Interviewer: One helix of this target is lined with small alanines, and among them sits a glutamate, a negative charge in greasy surroundings. The target is the bacterial ribonuclease VapC, and the binder is a 63-residue minibinder. Here are the sequences.

Target, VapC: MSFVLDTDHCVAVLRGRLDVNRFVEPGAMLYITAITVSELIYGAHKSDRPEVHMAAIDELLAAVVVLPFDTSAARQTGQLKDGLRRAGLLPGEADLQIAGIVLSYGHTLVTHNRRHFERVPGLELVDWL

Starting binder: MKARKFSKKVRKFLIEYLERAVPAYREKIEELKKNGEDDIREMEFLKAQIKKFERQLKELSSQ

So how does the starting binder treat that glutamate, E59?

Designer: It lays F6 against it and hydrogen-bonds to it through Q56. Around E59 are the target's A55, A56, A62 and A63; further off come the loop residues L18 and D19, then N21, M29 and L30. Nothing here has been tested at the bench: the structures and the verdicts on each change are all computed. In each round, the mutations are in the binder and the residues they touch are the target's.

Interviewer: Round 1 is Y17F with L18T, both on the binder's first helix. What do the old residues do?

Designer: Y17 packs on L30 and hydrogen-bonds to that residue's backbone, while its own backbone bonds to N21. L18 packs on A63. The pair is expected to hurt badly, so the start remains the running best. The binder no longer has a reliable predicted placement, so there are no new contacts to read. Y17F removes a hydroxyl and L18T trades greasy bulk for something smaller and more polar; either could contribute.

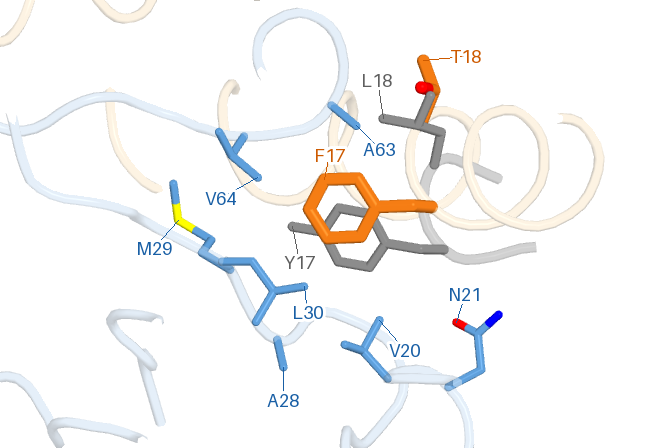
Close-up of Y17F and L18T near the target's N21, L30 and A63, with old side chains gray, new ones orange and target residues blue. In every panel, a dashed line is a polar contact in that particular model; the text follows the consensus of the predictions, so the two can differ.

Interviewer: Round 2 pairs F6H, in the loop before helix 1, with F45L on helix 2.

Designer: F6 packs on L14, A56 and E59, and F45 packs on V65. This pair, too, is expected to hurt a great deal, and the start stays in place. Again the predicted pose is too uncertain to interpret. Histidine is more polar than phenylalanine, and leucine lacks the aromatic ring, so both mutations may weaken greasy packing. The round can't say which matters more.

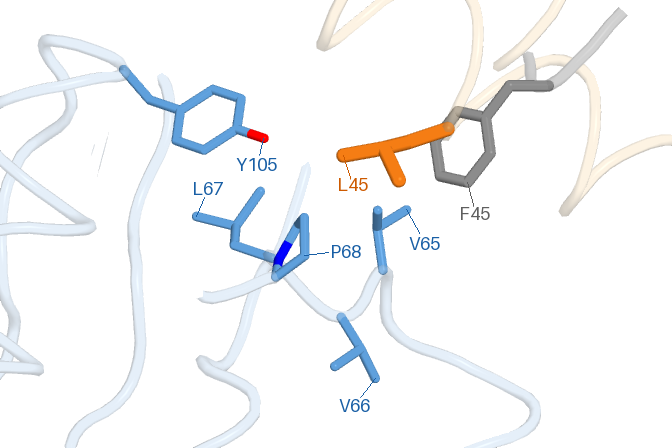
Close-up of F45L, with the target's V65, L67 and Y105 among the residues drawn.

Interviewer: Round 3 goes back to helix 1 for F13N and adds Q49R on helix 2.

Designer: F13 packs on L18 and D19, and its backbone bonds to N21. Q49 packs on V65. Together the mutations are expected to hurt badly, so neither is kept. Yet N13 still packs on D19 and keeps the backbone bond, losing only L18. R49 hydrogen-bonds to the backbones of L61 and V64, bonds that the binder's K52 gives up. The binder's R41 also gains a salt bridge with D70 and contacts with Y105. That list doesn't explain so large a loss.

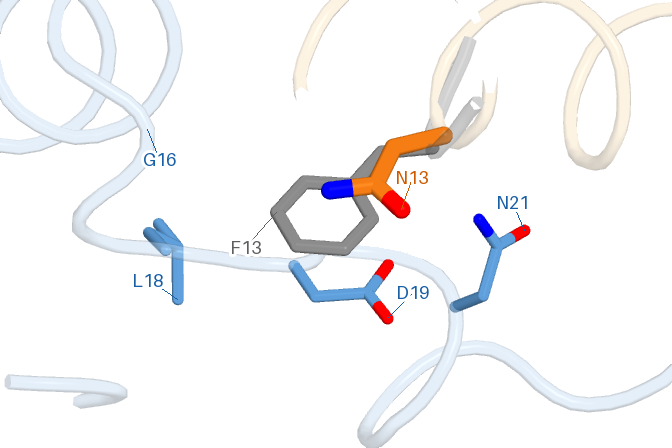
Close-up of F13N beside the target's L18, D19 and N21.

Interviewer: Round 4 stays on helix 2, with K52S and F53Y.

Designer: K52 hydrogen-bonds to the backbones of L61 and V64 and packs on A62. F53 is buried against A62, A63, V64 and V65. Changing both is expected to hurt severely, and the running best is unchanged. No dependable pose remains. Serine is too short to replace lysine's reach, and tyrosine brings a polar hydroxyl to a greasy patch, so either change is a plausible cause.

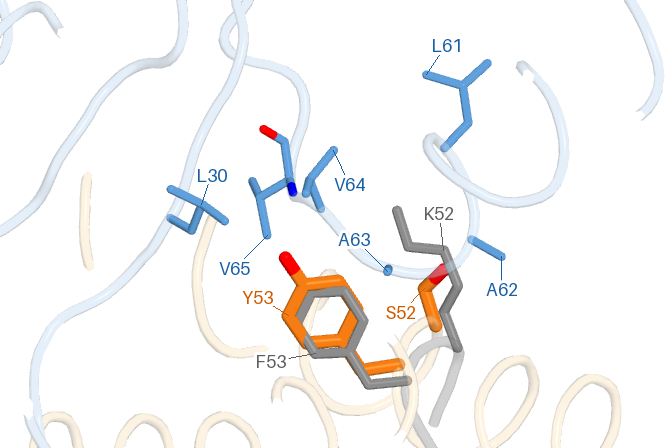
Close-up of K52S and F53Y around the target's A62, A63, V64 and V65.

Interviewer: In round 5, E16K reverses a charge next to Y17F. Isn't E16 close to an acid?

Designer: Yes, it sits near D19, like charge facing like, while packing on N21. Y17 has the L30 and N21 contacts described earlier. The combination is expected to hurt, though less drastically, and the start is retained. K16 still packs on N21 and the like-charge clash is gone, but no salt bridge to D19 appears. F17 keeps its packing on L30 and its backbone bond to N21, but not the side-chain hydrogen bond. That missing bond may outweigh the charge relief.

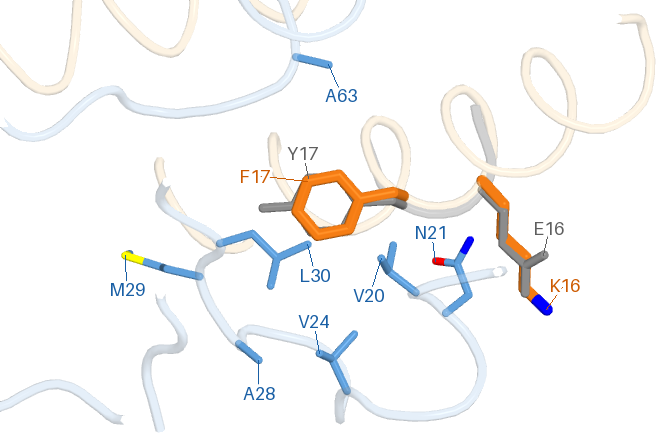
Close-up of E16K and Y17F with the target's N21, L30 and A63 among the residues drawn.

Interviewer: Round 6 is Y17H with F53Y.

Designer: So the residue bonded to L30's backbone changes along with the ring packed on A62, A63, V64 and V65. The expected effect is heavy damage, and neither mutation is carried forward. The prediction doesn't settle on a pose. Both replacements put more polar rings where greasy contact is needed, which may be the trouble, but the pair doesn't separate them.

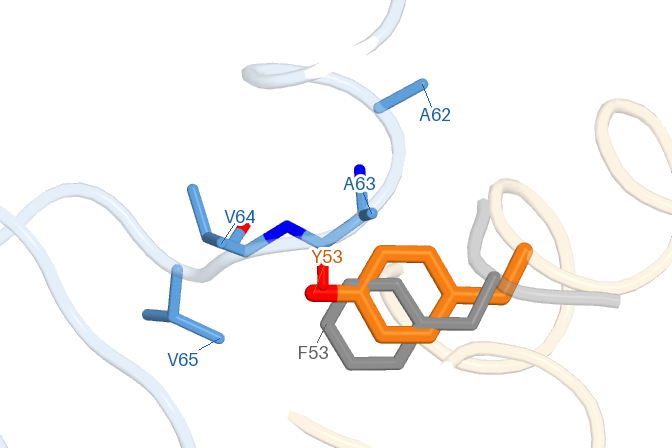
Close-up of F53Y against the target's A62, A63, V64 and V65.

Interviewer: Round 7 takes K5A in the loop and K52P on helix 2.

Designer: K5 has no lasting contact with the target; K52 has its two backbone hydrogen bonds and its packing on A62. This pair is expected to hurt, and the start holds. A5 now packs on E59, but P52 only grazes A62. R41 picks up D70, S104 and Y105, while R20 loses its bond to V24's backbone and F45 loses V65. Proline can't make lysine's side-chain hydrogen bonds and tends to disrupt helices, so K52P is the likelier culprit.

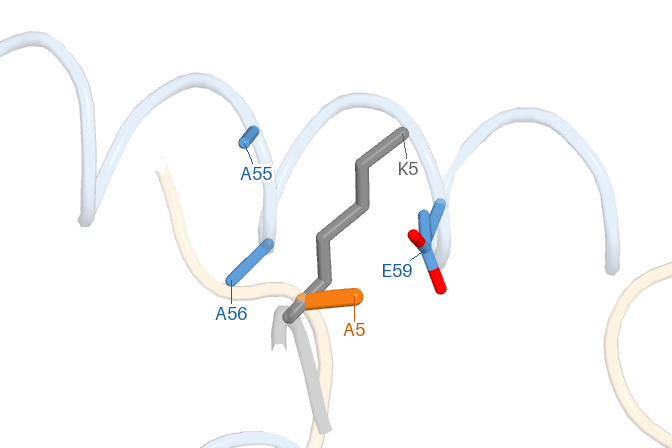
Close-up of K5A near the target's A55, A56 and E59.

Interviewer: Round 8 gives position 5 a different residue, K5Y, and brings back F13N.

Designer: K5 is still without a steady partner, and F13 still packs on L18 and D19. This time the pair is expected to help, and it becomes the running best, with Y5 and N13 both kept. Y5 lightly touches V52 and A56. N13 gives up L18 but holds D19 and the backbone bond to N21. A polar asparagine may suit the acidic D19 better than a phenyl ring, and Y5 adds some aromatic surface, but the round doesn't divide the credit.

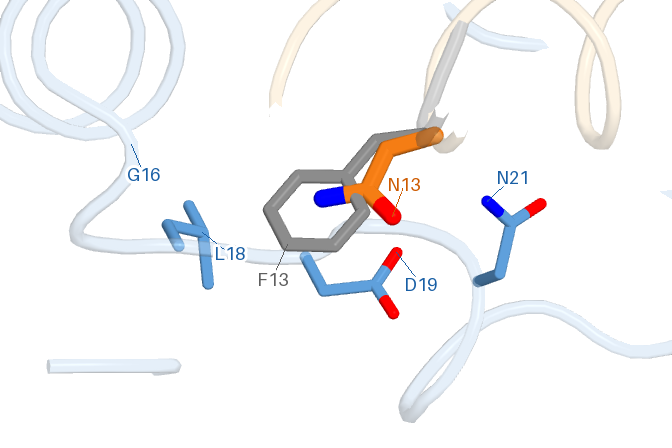
Close-up of F13N with the target's G16, L18, D19 and N21.

Interviewer: From that new base, round 9 tries Y25V and K52P.

Designer: Y25 packs on M29 and V65, and K52 plays the same role as before. The pair is expected to hurt, so the running best keeps Y25 and K52. V25 holds M29 but loses V65, as does F45. P52 again barely meets A62, and R41 turns to D70 and S104. The smaller valine covers less, and proline again lacks the hydrogen bonds; both losses may count.

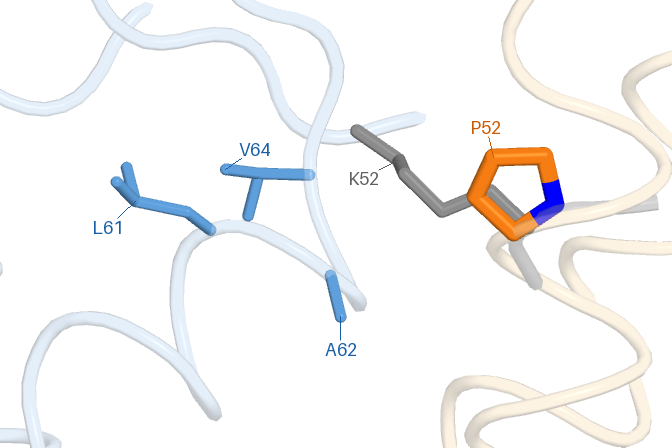
Close-up of K52P by the target's L61, A62 and V64.

Interviewer: Round 10 reverses one of the accepted changes, N13F, alongside Y17F.

Designer: N13 packs on D19 with its backbone bonded to N21. Y17 now packs on V20 as well as L30, with its hydrogen bond to L30's backbone. Both mutations together are expected to hurt badly, and N13 and Y17 stay. F13 recovers L18, yet F17 drops V20 and the side-chain bond. Elsewhere R20 gains P26 and A24 loses G27. Two polar groups disappear for little extra packing, which may be the cost.

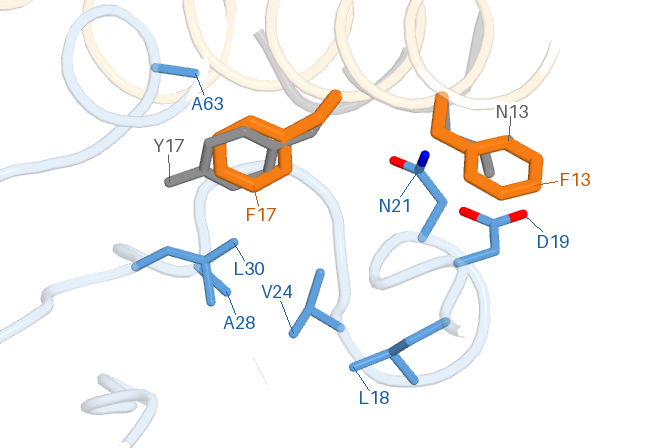
Close-up of N13F and Y17F with the target's L18, D19, N21 and L30 among the residues drawn.

Interviewer: Round 11 is L18Y with Q49R. Q49R has been seen before, in round 3.

Designer: It has, next to F13N but without Y5. Here L18 packs on A63 and Q49 on V65. The pair is expected to help, so Y18 and R49 join the running best. Y18 keeps A63; R49 packs on M29 and hydrogen-bonds to A63's backbone. Y17's side-chain bond moves from L30's backbone to A28's, and R20 gains one to N21's backbone, while A24 loses G27 and F45 loses V65. The new polar bonds may outweigh the lost packing. The same arginine can evidently fare differently in different company.

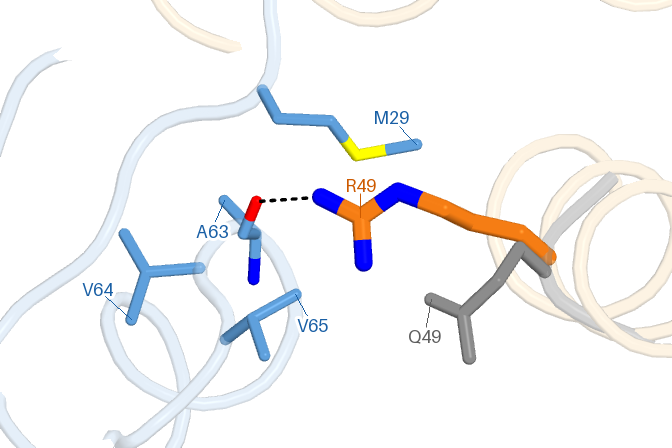
Close-up of Q49R, the old binder laid onto the new pose, with the target's M29, A63, V64 and V65.

Interviewer: Two acids come next. Round 12 is E16D and Y18E.

Designer: E16 packs on N21 beside D19, and Y18 packs on A63. The predicted effect is strongly harmful, so both old residues remain. D16, a shorter acid, hardly reaches N21. E18 still packs on A63, but Y5 loses A55, A56 and E59. There are gains too: A3 on V52, V10 on L14, and a salt bridge from R11 to E59. A likely problem is the added negative charge against a greasy alanine, though E16D may share the blame.

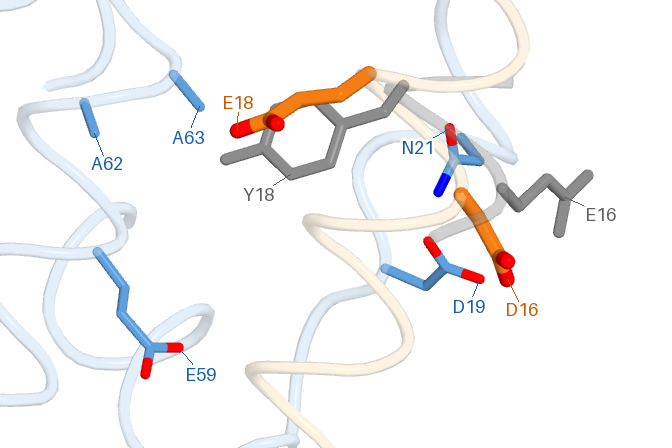
Close-up of E16D and Y18E around the target's D19, N21, E59 and A63.

Interviewer: Round 13 puts A3K near the start of the chain and repeats Y17F.

Designer: A3 has no steady contact. Y17 packs on L30 and A63, bonds to A28's backbone through its side chain, and to N21 through its own backbone. The pair is expected to make little difference, and the running best stands. K3 finds no partner either. F17 loses the bond to A28 but packs on V20, L30 and A63, so extra greasy contact may offset the missing hydroxyl.

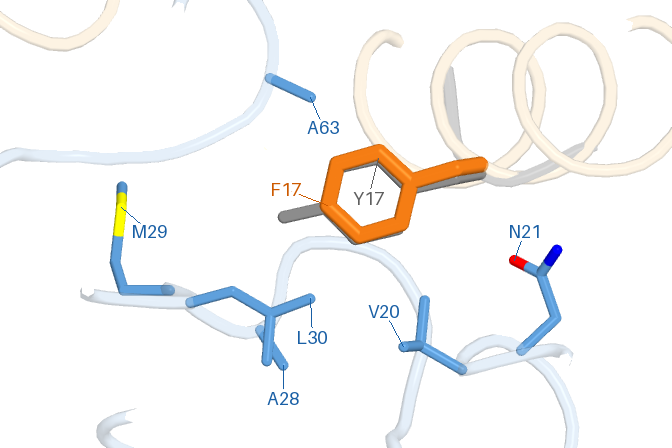
Close-up of Y17F near the target's V20, A28, L30 and A63.

Interviewer: Round 14 is harsher on position 17: Y17S, with E16H.

Designer: That replaces the ring packed on L30 and A63, along with the acid packed on N21. The pair is expected to hurt severely, and the running best is untouched. The predicted pose is no longer trustworthy. Serine has almost nothing to cover L30 and A63 with, which probably matters, though E16H can't be cleared.

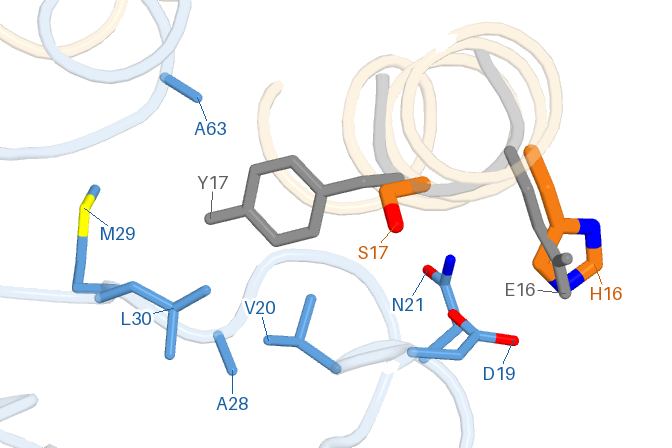
Close-up of E16H and Y17S, the variant laid onto the earlier design's pose, with the target's D19, N21, L30 and A63 among the residues drawn.

Interviewer: Round 15 returns to E59, with F6L and Q56R.

Designer: F6 packs on L14, A56 and E59. In the running best, Q56 packs only on A62. Together these are expected to help, and L6 and R56 are carried forward. L6 keeps A56 and E59, and V10 takes up L14. R56 forms a salt bridge with E59 while still packing on A62. Y18 now hydrogen-bonds to E59 and L60 packs on it, though Y5 lets it go. Opposite charges meeting at E59 are a sensible explanation, but F6L arrives in the same step.

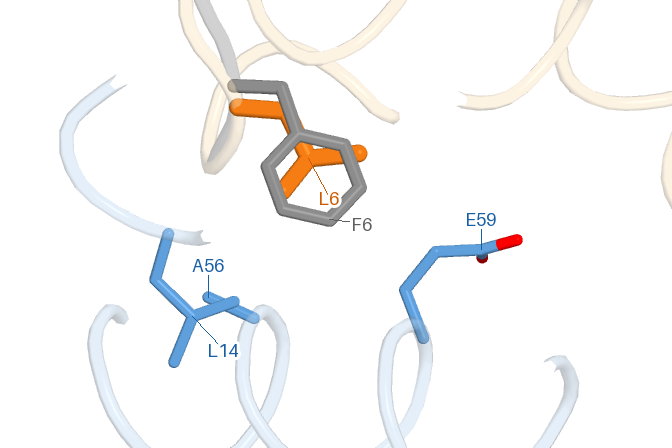
Close-up of F6L with the target's L14, A56 and E59.

Interviewer: Round 16 tries E16K again, this time with A21S.

Designer: E16 still faces D19 and packs on N21, and A21 just brushes G27. The change is expected to be neutral, so the running best stays. K16 packs on N21 without the like-charge contact, and S21 brushes G27 as before. With no new bond to D19, the relief of repulsion seems to buy little.

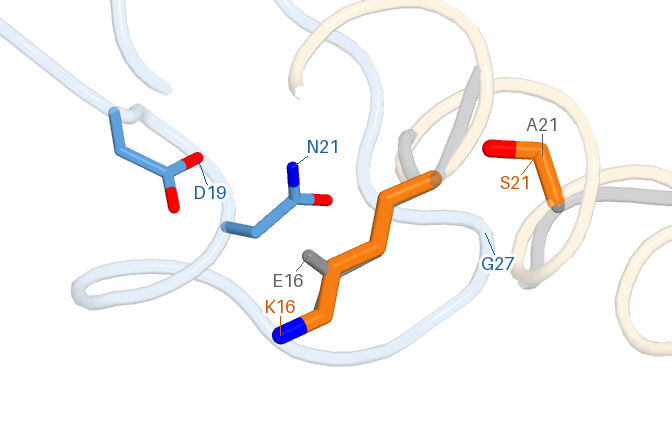
Close-up of E16K and A21S with the target's D19, N21 and G27.

Interviewer: Round 17 is M1Q plus Y17F.

Designer: M1 packs on A55; Y17 has its A28 bond and its packing on L30 and A63. No real change is expected, and neither mutation is adopted. Q1 has no steady contact, and V10 loses L14. F17 again swaps the A28 bond for packing on V20, which may balance the small losses.

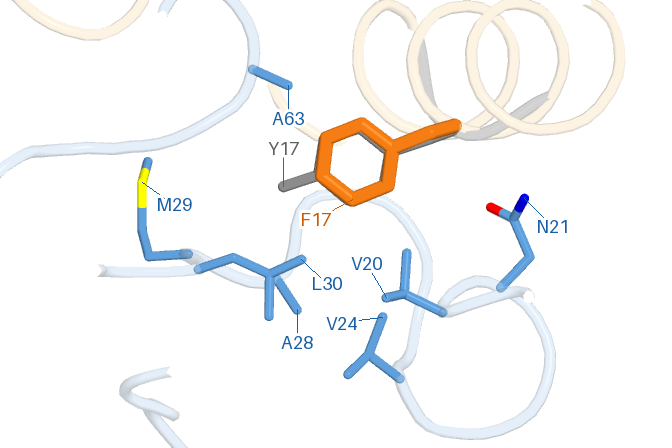
Close-up of Y17F with the target's V20, A28, L30 and A63 among the residues drawn.

Interviewer: And K2V with Y17F, in round 18?

Designer: K2 has no steady contact, and Y17 is as before. This pair is expected to come out level, leaving the running best alone. V2 packs on E59, and F17 makes the same trade of A28 for V20. A greasy valine gives that charged residue nothing to pair with, which may be why the extra contact brings no gain.

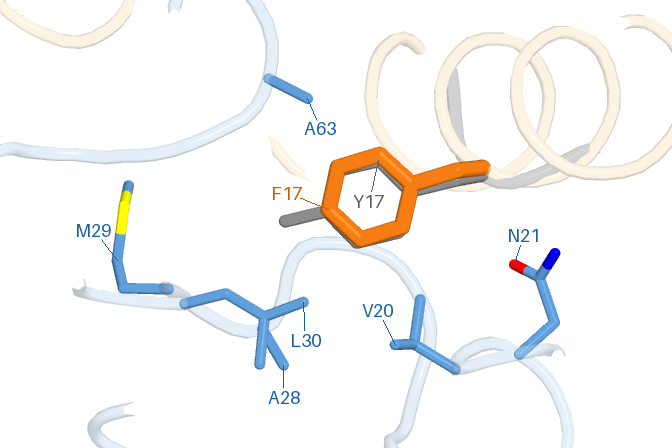
Close-up of Y17F beside the target's V20, N21, L30 and A63.

Interviewer: Round 19 combines Y17F with E30A, towards the end of helix 1.

Designer: E30 touches nothing steadily, and Y17 keeps its usual partners. The predicted effect is nearly nil, so Y17 and E30 remain. A30 is equally idle, and F17 once more gives up A28's backbone for V20. That fits a position 17 where the ring matters more than the hydroxyl in this version of the binder.

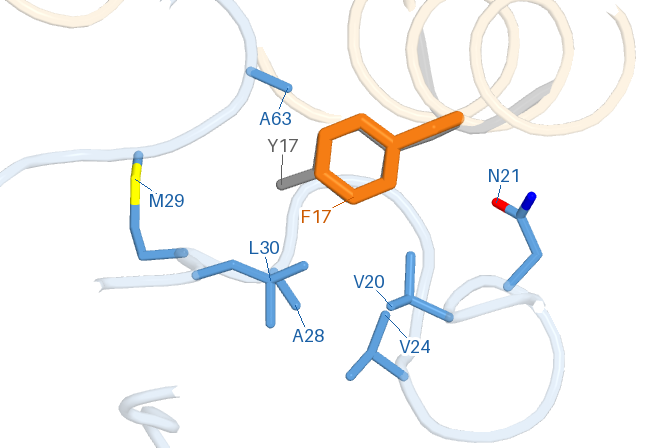
Close-up of Y17F by the target's V20, A28, L30 and A63.

Interviewer: Which design stands at the end, then?

Designer: The one from round 15, carrying K5Y, F6L, F13N, L18Y, Q49R and Q56R. It is predicted to be far better than the start, with a confident computed interface.

Final design: MKARYLSKKVRKNLIEYYERAVPAYREKIEELKKNGEDDIREMEFLKARIKKFERRLKELSSQ

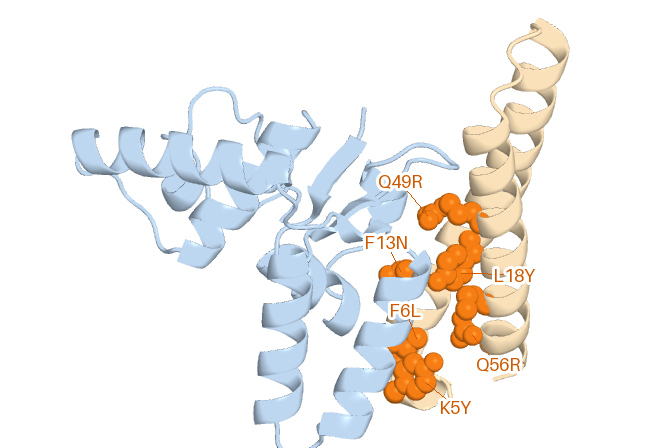
The whole final complex, target pale blue and binder pale orange, with the side chains that differ from the start as orange spheres.

Interviewer: What does this target want from a binder?

Designer: The predictions favor answering E59 with a positive charge, as R56 does, with a tyrosine at 18 adding a hydrogen bond. Around it, the alanines favor greasy or aromatic cover: leucine at 6, tyrosine at 5 and phenylalanine at 53. Histidine at 6, tyrosine at 53, and threonine or glutamate at 18 appear only in pairs expected to hurt badly.

At the D19 and N21 end, asparagine at 13 looks suitable, though it also features in one poor pair. Position 17 wants an aromatic ring: phenylalanine is harmful in early pairs but neutral in later ones, while histidine and serine occur only in failures. At 16, lysine is tolerated late on, but nothing beats glutamate.

Long, positive side chains that reach backbone atoms also look valuable: K52, R20 and, in the right setting, R49. Serine or proline at 52 is best avoided. The chain's first three residues and position 30 seem forgiving. Every round changes two residues at once, so these are leanings rather than isolated effects, and whether the design truly binds remains unknown.